# Nanobody design against an Archaeoglobales Roadblock/LAMTOR2 protein

The target is a Roadblock/LAMTOR2 domain-containing protein from Archaeoglobales, or possibly one domain of it. Its site spans helices, a strand and nearby loops, mixing hydrophobic side chains with charged and polar ones.

Target sequence: MISDVSKILKKILAIDGVIMSALYRIDGEILCAKTNVSSREVLTALYWLENQIKEMLYQISSRDLDEARFKFGKIVIILFPASKTTVIGVMIDEEASKYKIEIDIKTMCRKIGKLVSSF

The binder is a 122-residue nanobody (VHH), with three variable loops, CDR1 to CDR3, on a supporting framework.

Starting design: QVQLVESGGGSVQAGGSLRLSCAASGSGFSDFIMGWYRQAPGKQRELVAAIDSESSTIYADFVKGRFTISRDNAKNTVYLQMNSLKPEDTAVYYCKALIVDYDPDPEQYSYWGQGTQVTVSS

Structure prediction before any mutation:
């Protein structure tokens, strides 16, 4: 259910350095989003990702992609496939974008993938 | 539950103006990210503008400078002021609410209105 997805997105957001976590449908629609701050940069990232997902995810979903990464100065945005029809976006401070934190995020994204596969 | 009702659509000549309104029912409006989308025949629905709970705004490249999104939390309403309208702006305009809340979790995190038609003739 979407409320269980929301709880996992909140756990991702609670990781130090994570600024935003969101679930997107493969056509780009934002289904659920969590953020620690309201800012123009977060709003911009949310809707920039919506457009990128529309442009990319037919290609990504057919190719077994583990993740896509985009760097914007001090900010890193990572896309994780969640299911055949959904993607998770995470916005992270570059200084916090460390190997271990990203493993924890991937683990939580897999849990979301199992939840949304029954959609 | 959140219900969204758009109004203010209609027909106008190129260069004209329209103001769209979207009234939200239910609680929590002041915490929502509100957005306007549009869908022209045969095209995918696309973002026009969005506004967050602190009134920060973004606009799609094609409408920047001509349209203004705003909100009135006391009236649970988001607006889209559309100036200098072009025939290319002809579409059904949809209001969207995105819940980026803290607690308790709602049943749904996004809601759509039924849409309002905007027609711009040359």

Residues are numbered sequentially along each chain, not by an antibody scheme. All structures here, and the outcomes judged from their interfaces, are computed rather than measured. Every replacement is in the binder, and each mutant is built on and compared with the best design so far, initially the starting design.

1. Is the version with Ile33→Pro, Asp105→Glu and Glu107→Arg a better binder than the starting design? Prediction: No, it is a far poorer binder. Originally, Ile33 in CDR1 rests against target Leu43 and Tyr47. In CDR3, Asp105 hydrogen-bonds to target Ser6 and forms salt bridges with Lys10 and Lys34, while Glu107 grazes target Ile2. The mutant cannot be placed reliably on the target, and this comparison cannot separate the three replacements.

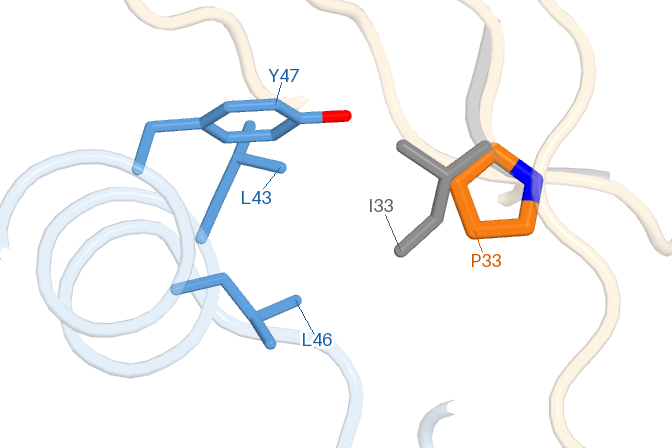
Ile33→Pro is laid onto the earlier design's pose, with the old side chain gray, the new one orange, and target Leu43, Leu46 and Tyr47 blue. Each close-up shows one of several predicted models, with close polar atoms joined by dashes; only those that persist from model to model count as bonds in the text.

2. Do Ile99→Met, Tyr102→Leu and Asp103→Glu together weaken or strengthen association with the target? Prediction: They do neither. In CDR3, positions 99 and 102 lose faint contacts with target Ala33 and Lys10, respectively. The longer Glu103 gains a salt bridge to target Lys10, and binder Lys96 gains one to target Glu50. These new charge pairs bring no net advantage, and the mutant is not kept.

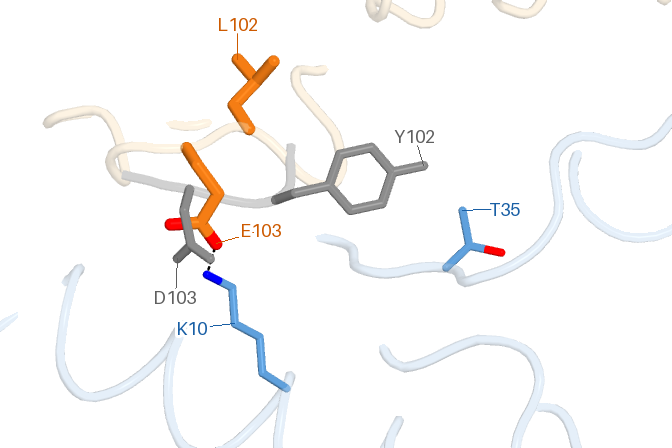
Tyr102→Leu and Asp103→Glu are shown with target Lys10 and Thr35.

3. Does combining Asp52→Arg, Leu98→Lys and Ser110→Gly help, hurt or make no difference? Prediction: It hurts greatly. Beforehand, Asp52 in CDR2 meets target Leu43, Leu98 in CDR3 meets target Ile30, and Ser110 skims target residues 29 to 31. The mutant has no dependable binding geometry. Long, positive side chains may suit those hydrophobic neighbours poorly, and glycine may loosen the loop, but no single cause is isolated.

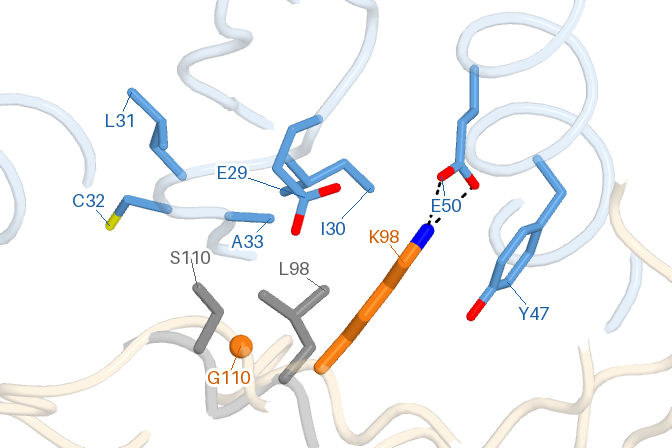
Leu98→Lys and Ser110→Gly are shown with target Glu29 to Ala33, Tyr47 and Glu50.

4. Is the Ile58→Phe mutant going to bind the target worse? Prediction: Yes, worse. Ile58 in CDR2 nestles against Leu43, Thr44 and Tyr47 on a target helix. With phenylalanine, the binder's placement becomes uncertain. Both side chains are hydrophobic, so the ring's size or shape is the likelier problem.

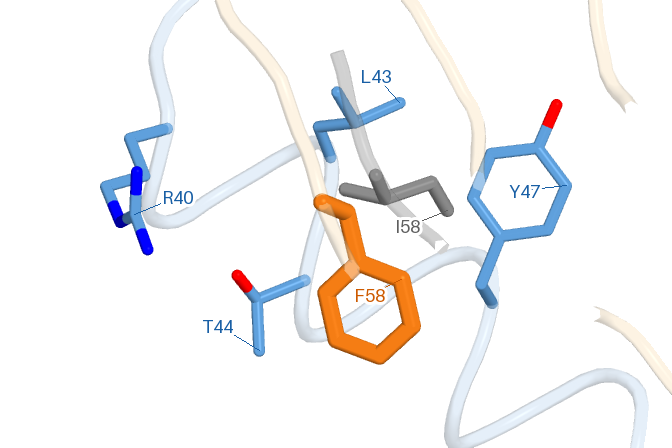
Ile58→Phe is shown with target Arg40, Leu43, Thr44 and Tyr47.

5. Do Ile58→Phe, Leu98→Phe and Tyr109→Ile make the binder less effective? Prediction: Yes, far less effective. Besides altering the contacts of positions 58 and 98, this mutant removes a CDR3 tyrosine that lies against target Ile2, Ser6 and Cys32 and hydrogen-bonds to Ser6. An isoleucine side chain cannot make that bond. No trustworthy complex emerges, and the larger loss suggests damage beyond that of Ile58→Phe alone.

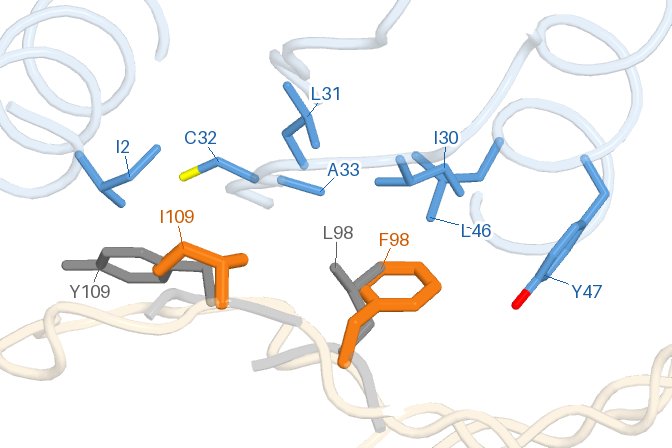
Tyr109→Ile and Leu98→Phe are shown with target Ile2, Ile30 to Ala33, Leu46 and Tyr47.

6. With Ile33→Pro alone, is binding increased, decreased or unchanged? Prediction: Greatly decreased. Isoleucine's packing against target Leu43 and Tyr47 gives way to an unresolved interface. Proline reaches less far and restricts the backbone, either of which could disturb CDR1. This replacement is enough to produce a loss like that of mutant 1.

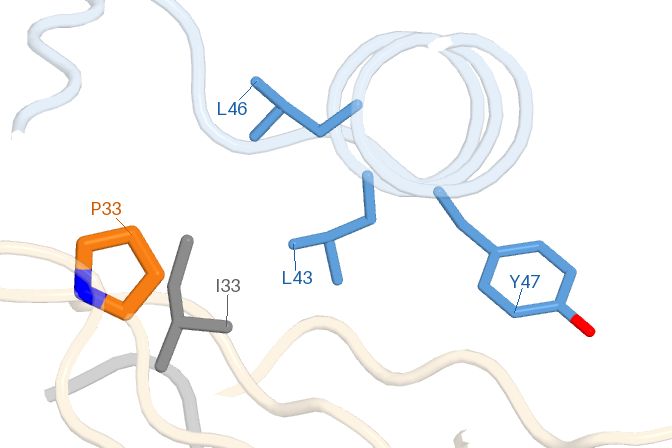
Ile33→Pro is shown with target Leu43, Leu46 and Tyr47.

7. Is the Ala50→Tyr version a better binder than the best design so far? Prediction: No, it is a poorer binder. Ala50 in CDR2 sits against target Tyr47, whereas the tyrosine meets Leu43 and Leu46. Binder Leu98 also gains target Leu46, but Ile33 loses target Tyr47, Arg45 loses its backbone hydrogen bond to target Lys54, and Asp105 loses its salt bridge to target Lys10. Such scattered changes suggest that the large ring shifts the whole binder.

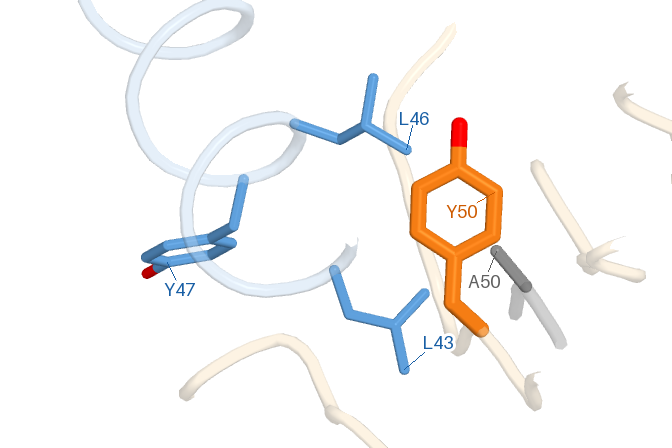
Ala50→Tyr is shown with target Leu43, Leu46 and Tyr47.

8. Does Ile58→Trp weaken or strengthen association with the target? Prediction: It weakens it severely. Isoleucine fits against target Leu43, Thr44 and Tyr47, but the tryptophan mutant finds no convincing fit. It fares worse than phenylalanine, consistent with limited room beside this helix.

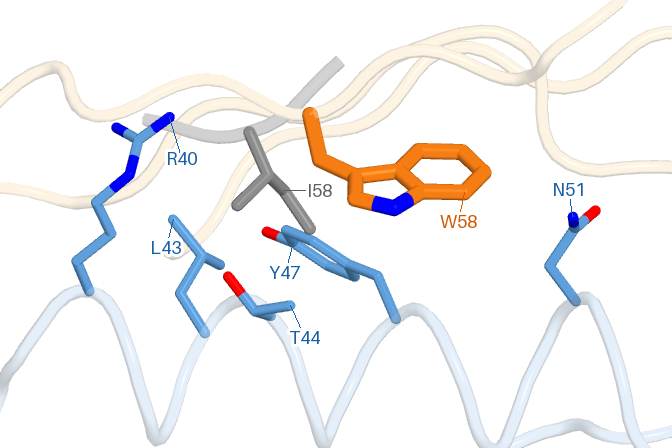
Ile58→Trp is shown with target Arg40, Leu43, Thr44, Tyr47 and Asn51.

9. Is Leu98→Ser helpful, harmful or neutral? Prediction: Very harmful. Leucine gives CDR3 a hydrophobic contact with target Ile30, and with serine the bound arrangement is uncertain. A short, polar side chain probably cannot cover the same nonpolar surface.

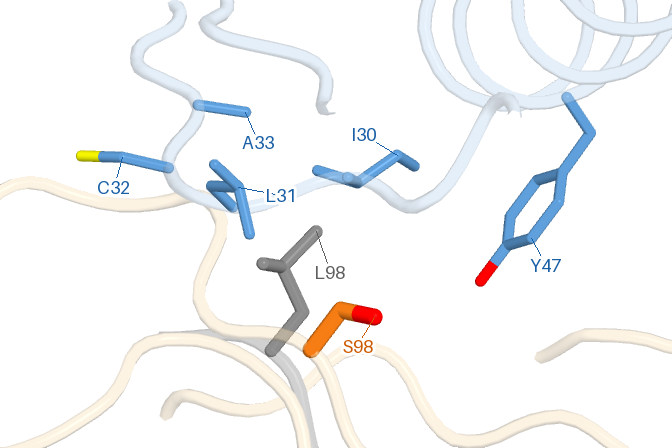
Leu98→Ser is shown with target Ile30 to Ala33 and Tyr47.

10. Is the Ile58→Tyr mutant going to bind worse? Prediction: Yes, worse. No reliable contacts can be assigned in place of isoleucine's with target Leu43, Thr44 and Tyr47. Tyrosine's hydroxyl offers no rescue, and the results for all three aromatic rings point toward crowding.

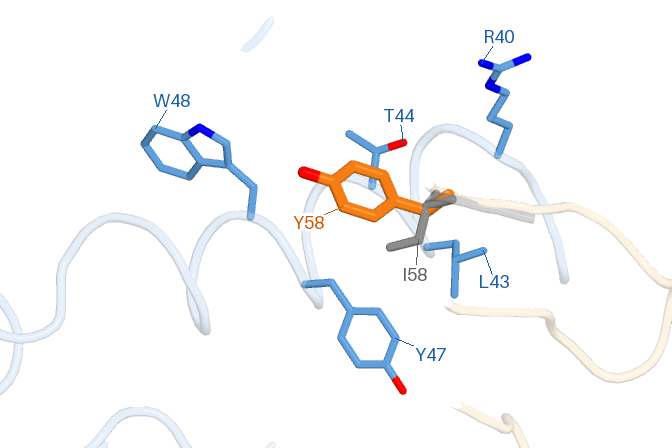
Ile58→Tyr is shown with target Arg40, Leu43, Thr44, Tyr47 and Trp48.

11. Does Leu98→Phe alone make the binder less effective? Prediction: Yes, far less effective. Phenylalanine is hydrophobic like the leucine that meets target Ile30, yet the mutant has no well-defined position on the target. Taken with the serine result, this suggests that position 98 needs a particular size and shape as well as nonpolar character.

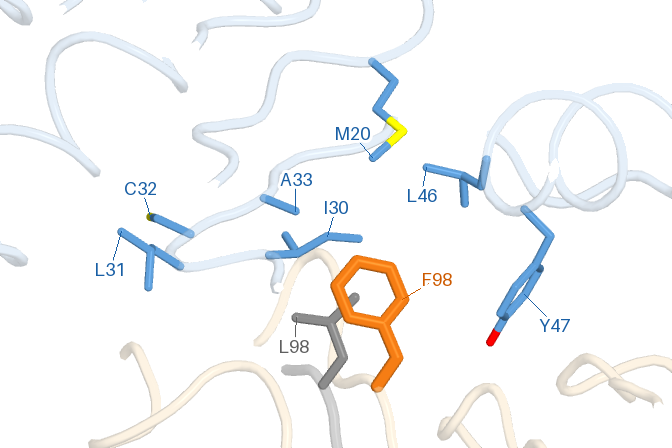
Leu98→Phe is shown with target Met20, Ile30 to Ala33, Leu46 and Tyr47.

12. With Met34→Leu, Ile58→Val and Ser110→Val, is binding increased, decreased or unchanged? Prediction: About unchanged. Position 34 in CDR1 has no consistent target contact either way. The smaller Val58 keeps target Leu43 and Thr44 but loses Tyr47, while Val110 in CDR3 turns a glancing contact into packing against target Leu31. Loss and gain may cancel, and the starting design remains the best design so far.

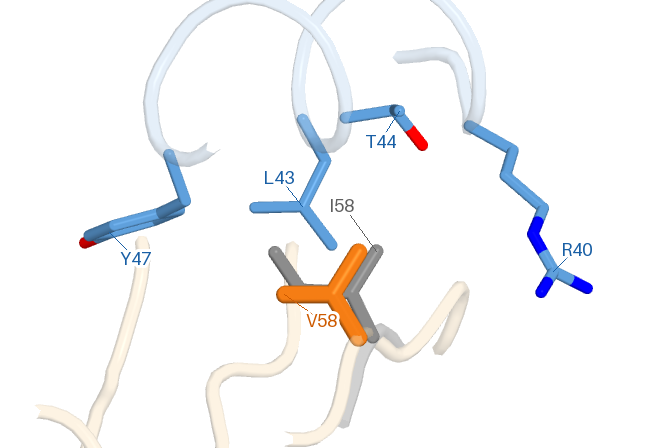
Ile58→Val is shown with target Arg40, Leu43, Thr44 and Tyr47.

13. Is the version with only Asp105→Glu a better binder than the best design so far? Prediction: Yes, it is the better binder. Both acids hydrogen-bond to target Ser6 and pair with Lys10 and Lys34, so the contacts do not explain the gain. Glutamate's extra reach may let CDR3 make them with less strain. The replacement, whose benefit is hidden in mutant 1, is carried forward.

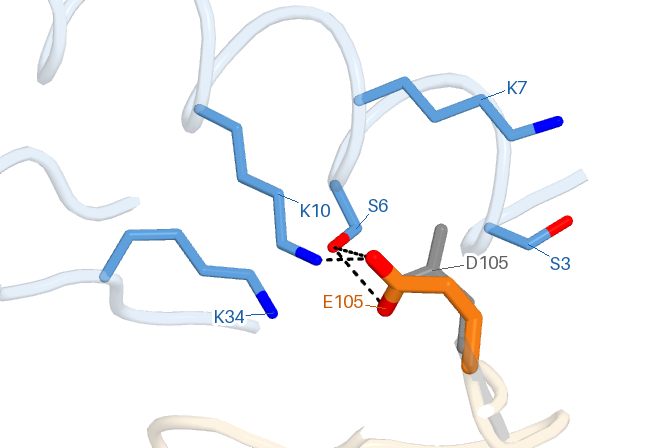
Asp105→Glu is shown with target Ser3, Ser6, Lys7, Lys10 and Lys34.

14. Does Ser56→Asn weaken or strengthen association with the target? Prediction: It strengthens it. Ser56 in CDR2 leans on target Arg40. Asparagine keeps that contact, adds Ser39 and hydrogen-bonds to the backbone of target Ser38. Its longer amide side chain seems suited to the polar groups of this target loop. Asn56 is carried forward with Glu105.

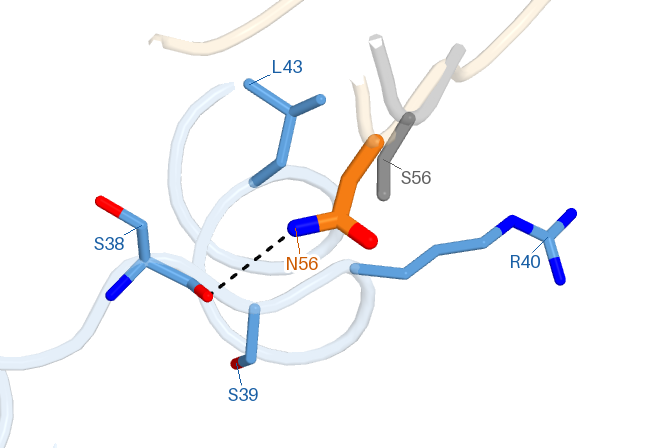
Ser56→Asn is shown with target Ser38, Ser39, Arg40 and Leu43.

15. Does combining Ile33→Leu, Glu54→Arg and Thr57→Arg help, hurt or make no difference? Prediction: It is roughly neutral. Leu33 preserves the hydrophobic contacts with target Leu43 and Tyr47. In CDR2, position 54 still meets target Ser38 despite its reversed charge, while position 57 loses a backbone hydrogen bond to target Arg40 and only brushes Arg40 and Leu43. Binder Ser110 gains packing against target Leu31. None of these replacements is kept.

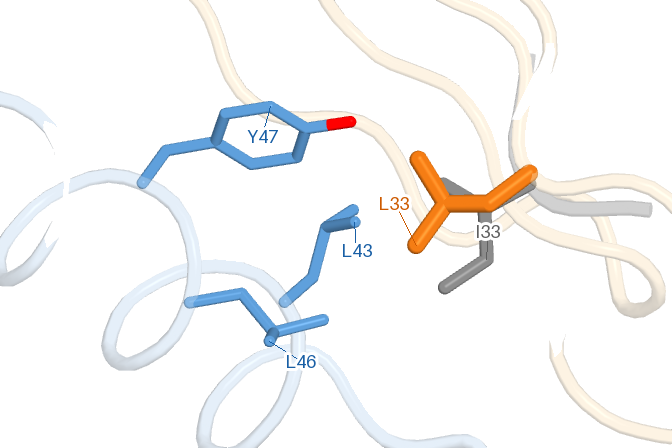
Ile33→Leu is shown with target Leu43, Leu46 and Tyr47.

16. Is the mutant with Ile58→Val, Val100→Thr and Glu105→Asp going to bind worse? Prediction: No, better. Here Val58 retains target Leu43, Thr44 and Tyr47. Thr100 in CDR3 keeps a backbone hydrogen bond to target Lys34, while its packing moves from Lys34 to Ala33. Returning to Asp105 trades the hydrogen bond to target Ser6 and salt bridge to Lys10 for contact with Ser3. These contacts do not readily explain the gain, and no one replacement can take the credit. All three are carried forward with Asn56.

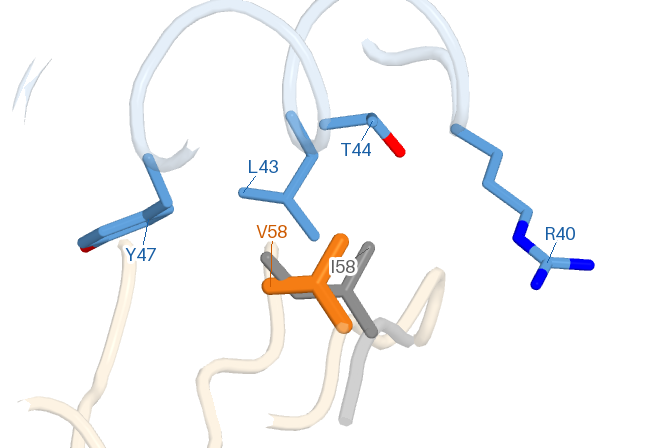
Ile58→Val is shown with target Arg40, Leu43, Thr44 and Tyr47.

17. Does Ile33→Thr make the binder less effective? Prediction: Yes, less effective. Threonine still meets target Tyr47 but loses Leu43, and binder Asp101 in CDR3 loses a salt bridge to target Lys10. Although branched like isoleucine, threonine is shorter and more polar, so it probably covers this hydrophobic patch less well. Ile33 stays.

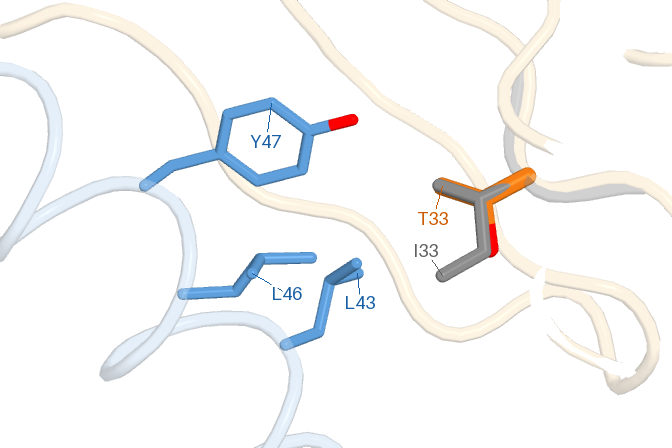
Ile33→Thr is shown with target Leu43, Leu46 and Tyr47.

The best design overall is mutant 16, predicted to bind far better than the starting design and to form a well-defined interface. It carries Ser56→Asn, Ile58→Val and Val100→Thr, with position 105 back at aspartate.

Final design: QVQLVESGGGSVQAGGSLRLSCAASGSGFSDFIMGWYRQAPGKQRELVAAIDSESNTVYADFVKGRFTISRDNAKNTVYLQMNSLKPEDTAVYYCKALITDYDPDPEQYSYWGQGTQVTVSS

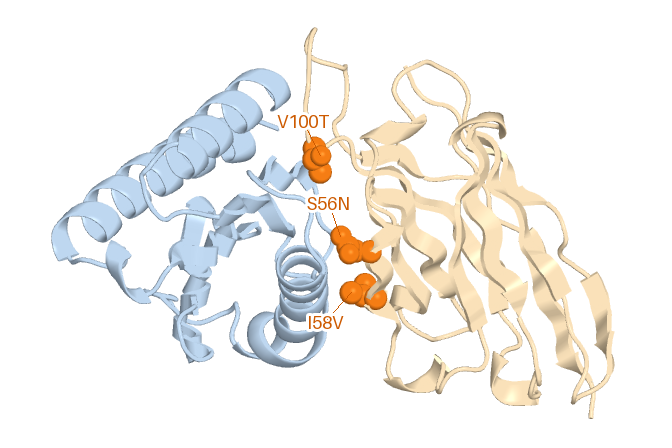
The whole final complex shows the target in pale blue, the binder in pale orange, and side chains that differ from the start as orange spheres.

The predictions favor closely fitted hydrophobic side chains against target Leu43, Tyr47 and Ile30. That means isoleucine at binder position 33, where leucine also appears tolerated, small alanine at 50, isoleucine or valine at 58, and leucine at 98.

Around that core, they favor polar partners. Binder Asn56 suits target Ser39 and Arg40, although its hydrogen bond to Ser38 is absent from the final model. Position 105 accepts either acid: glutamate is favored as a lone replacement, while aspartate does well alongside Val58 and Thr100, with binder Asp101 pairing with target Lys10. The final model also retains binder Tyr109 against target Ile2, Ser6 and Cys32, and hydrogen bonds from binder Tyr37, Arg45, Ser53, Lys96 and Trp112 to target Glu50, Lys54, Ser38, Ile30 and Glu29, respectively, though none of these binder positions is tested alone.

The predictions disfavor proline or threonine at 33, tyrosine at 50, aromatic rings at 58, and either serine or phenylalanine at 98. At the core of this interface, they favor a close fit over added bulk.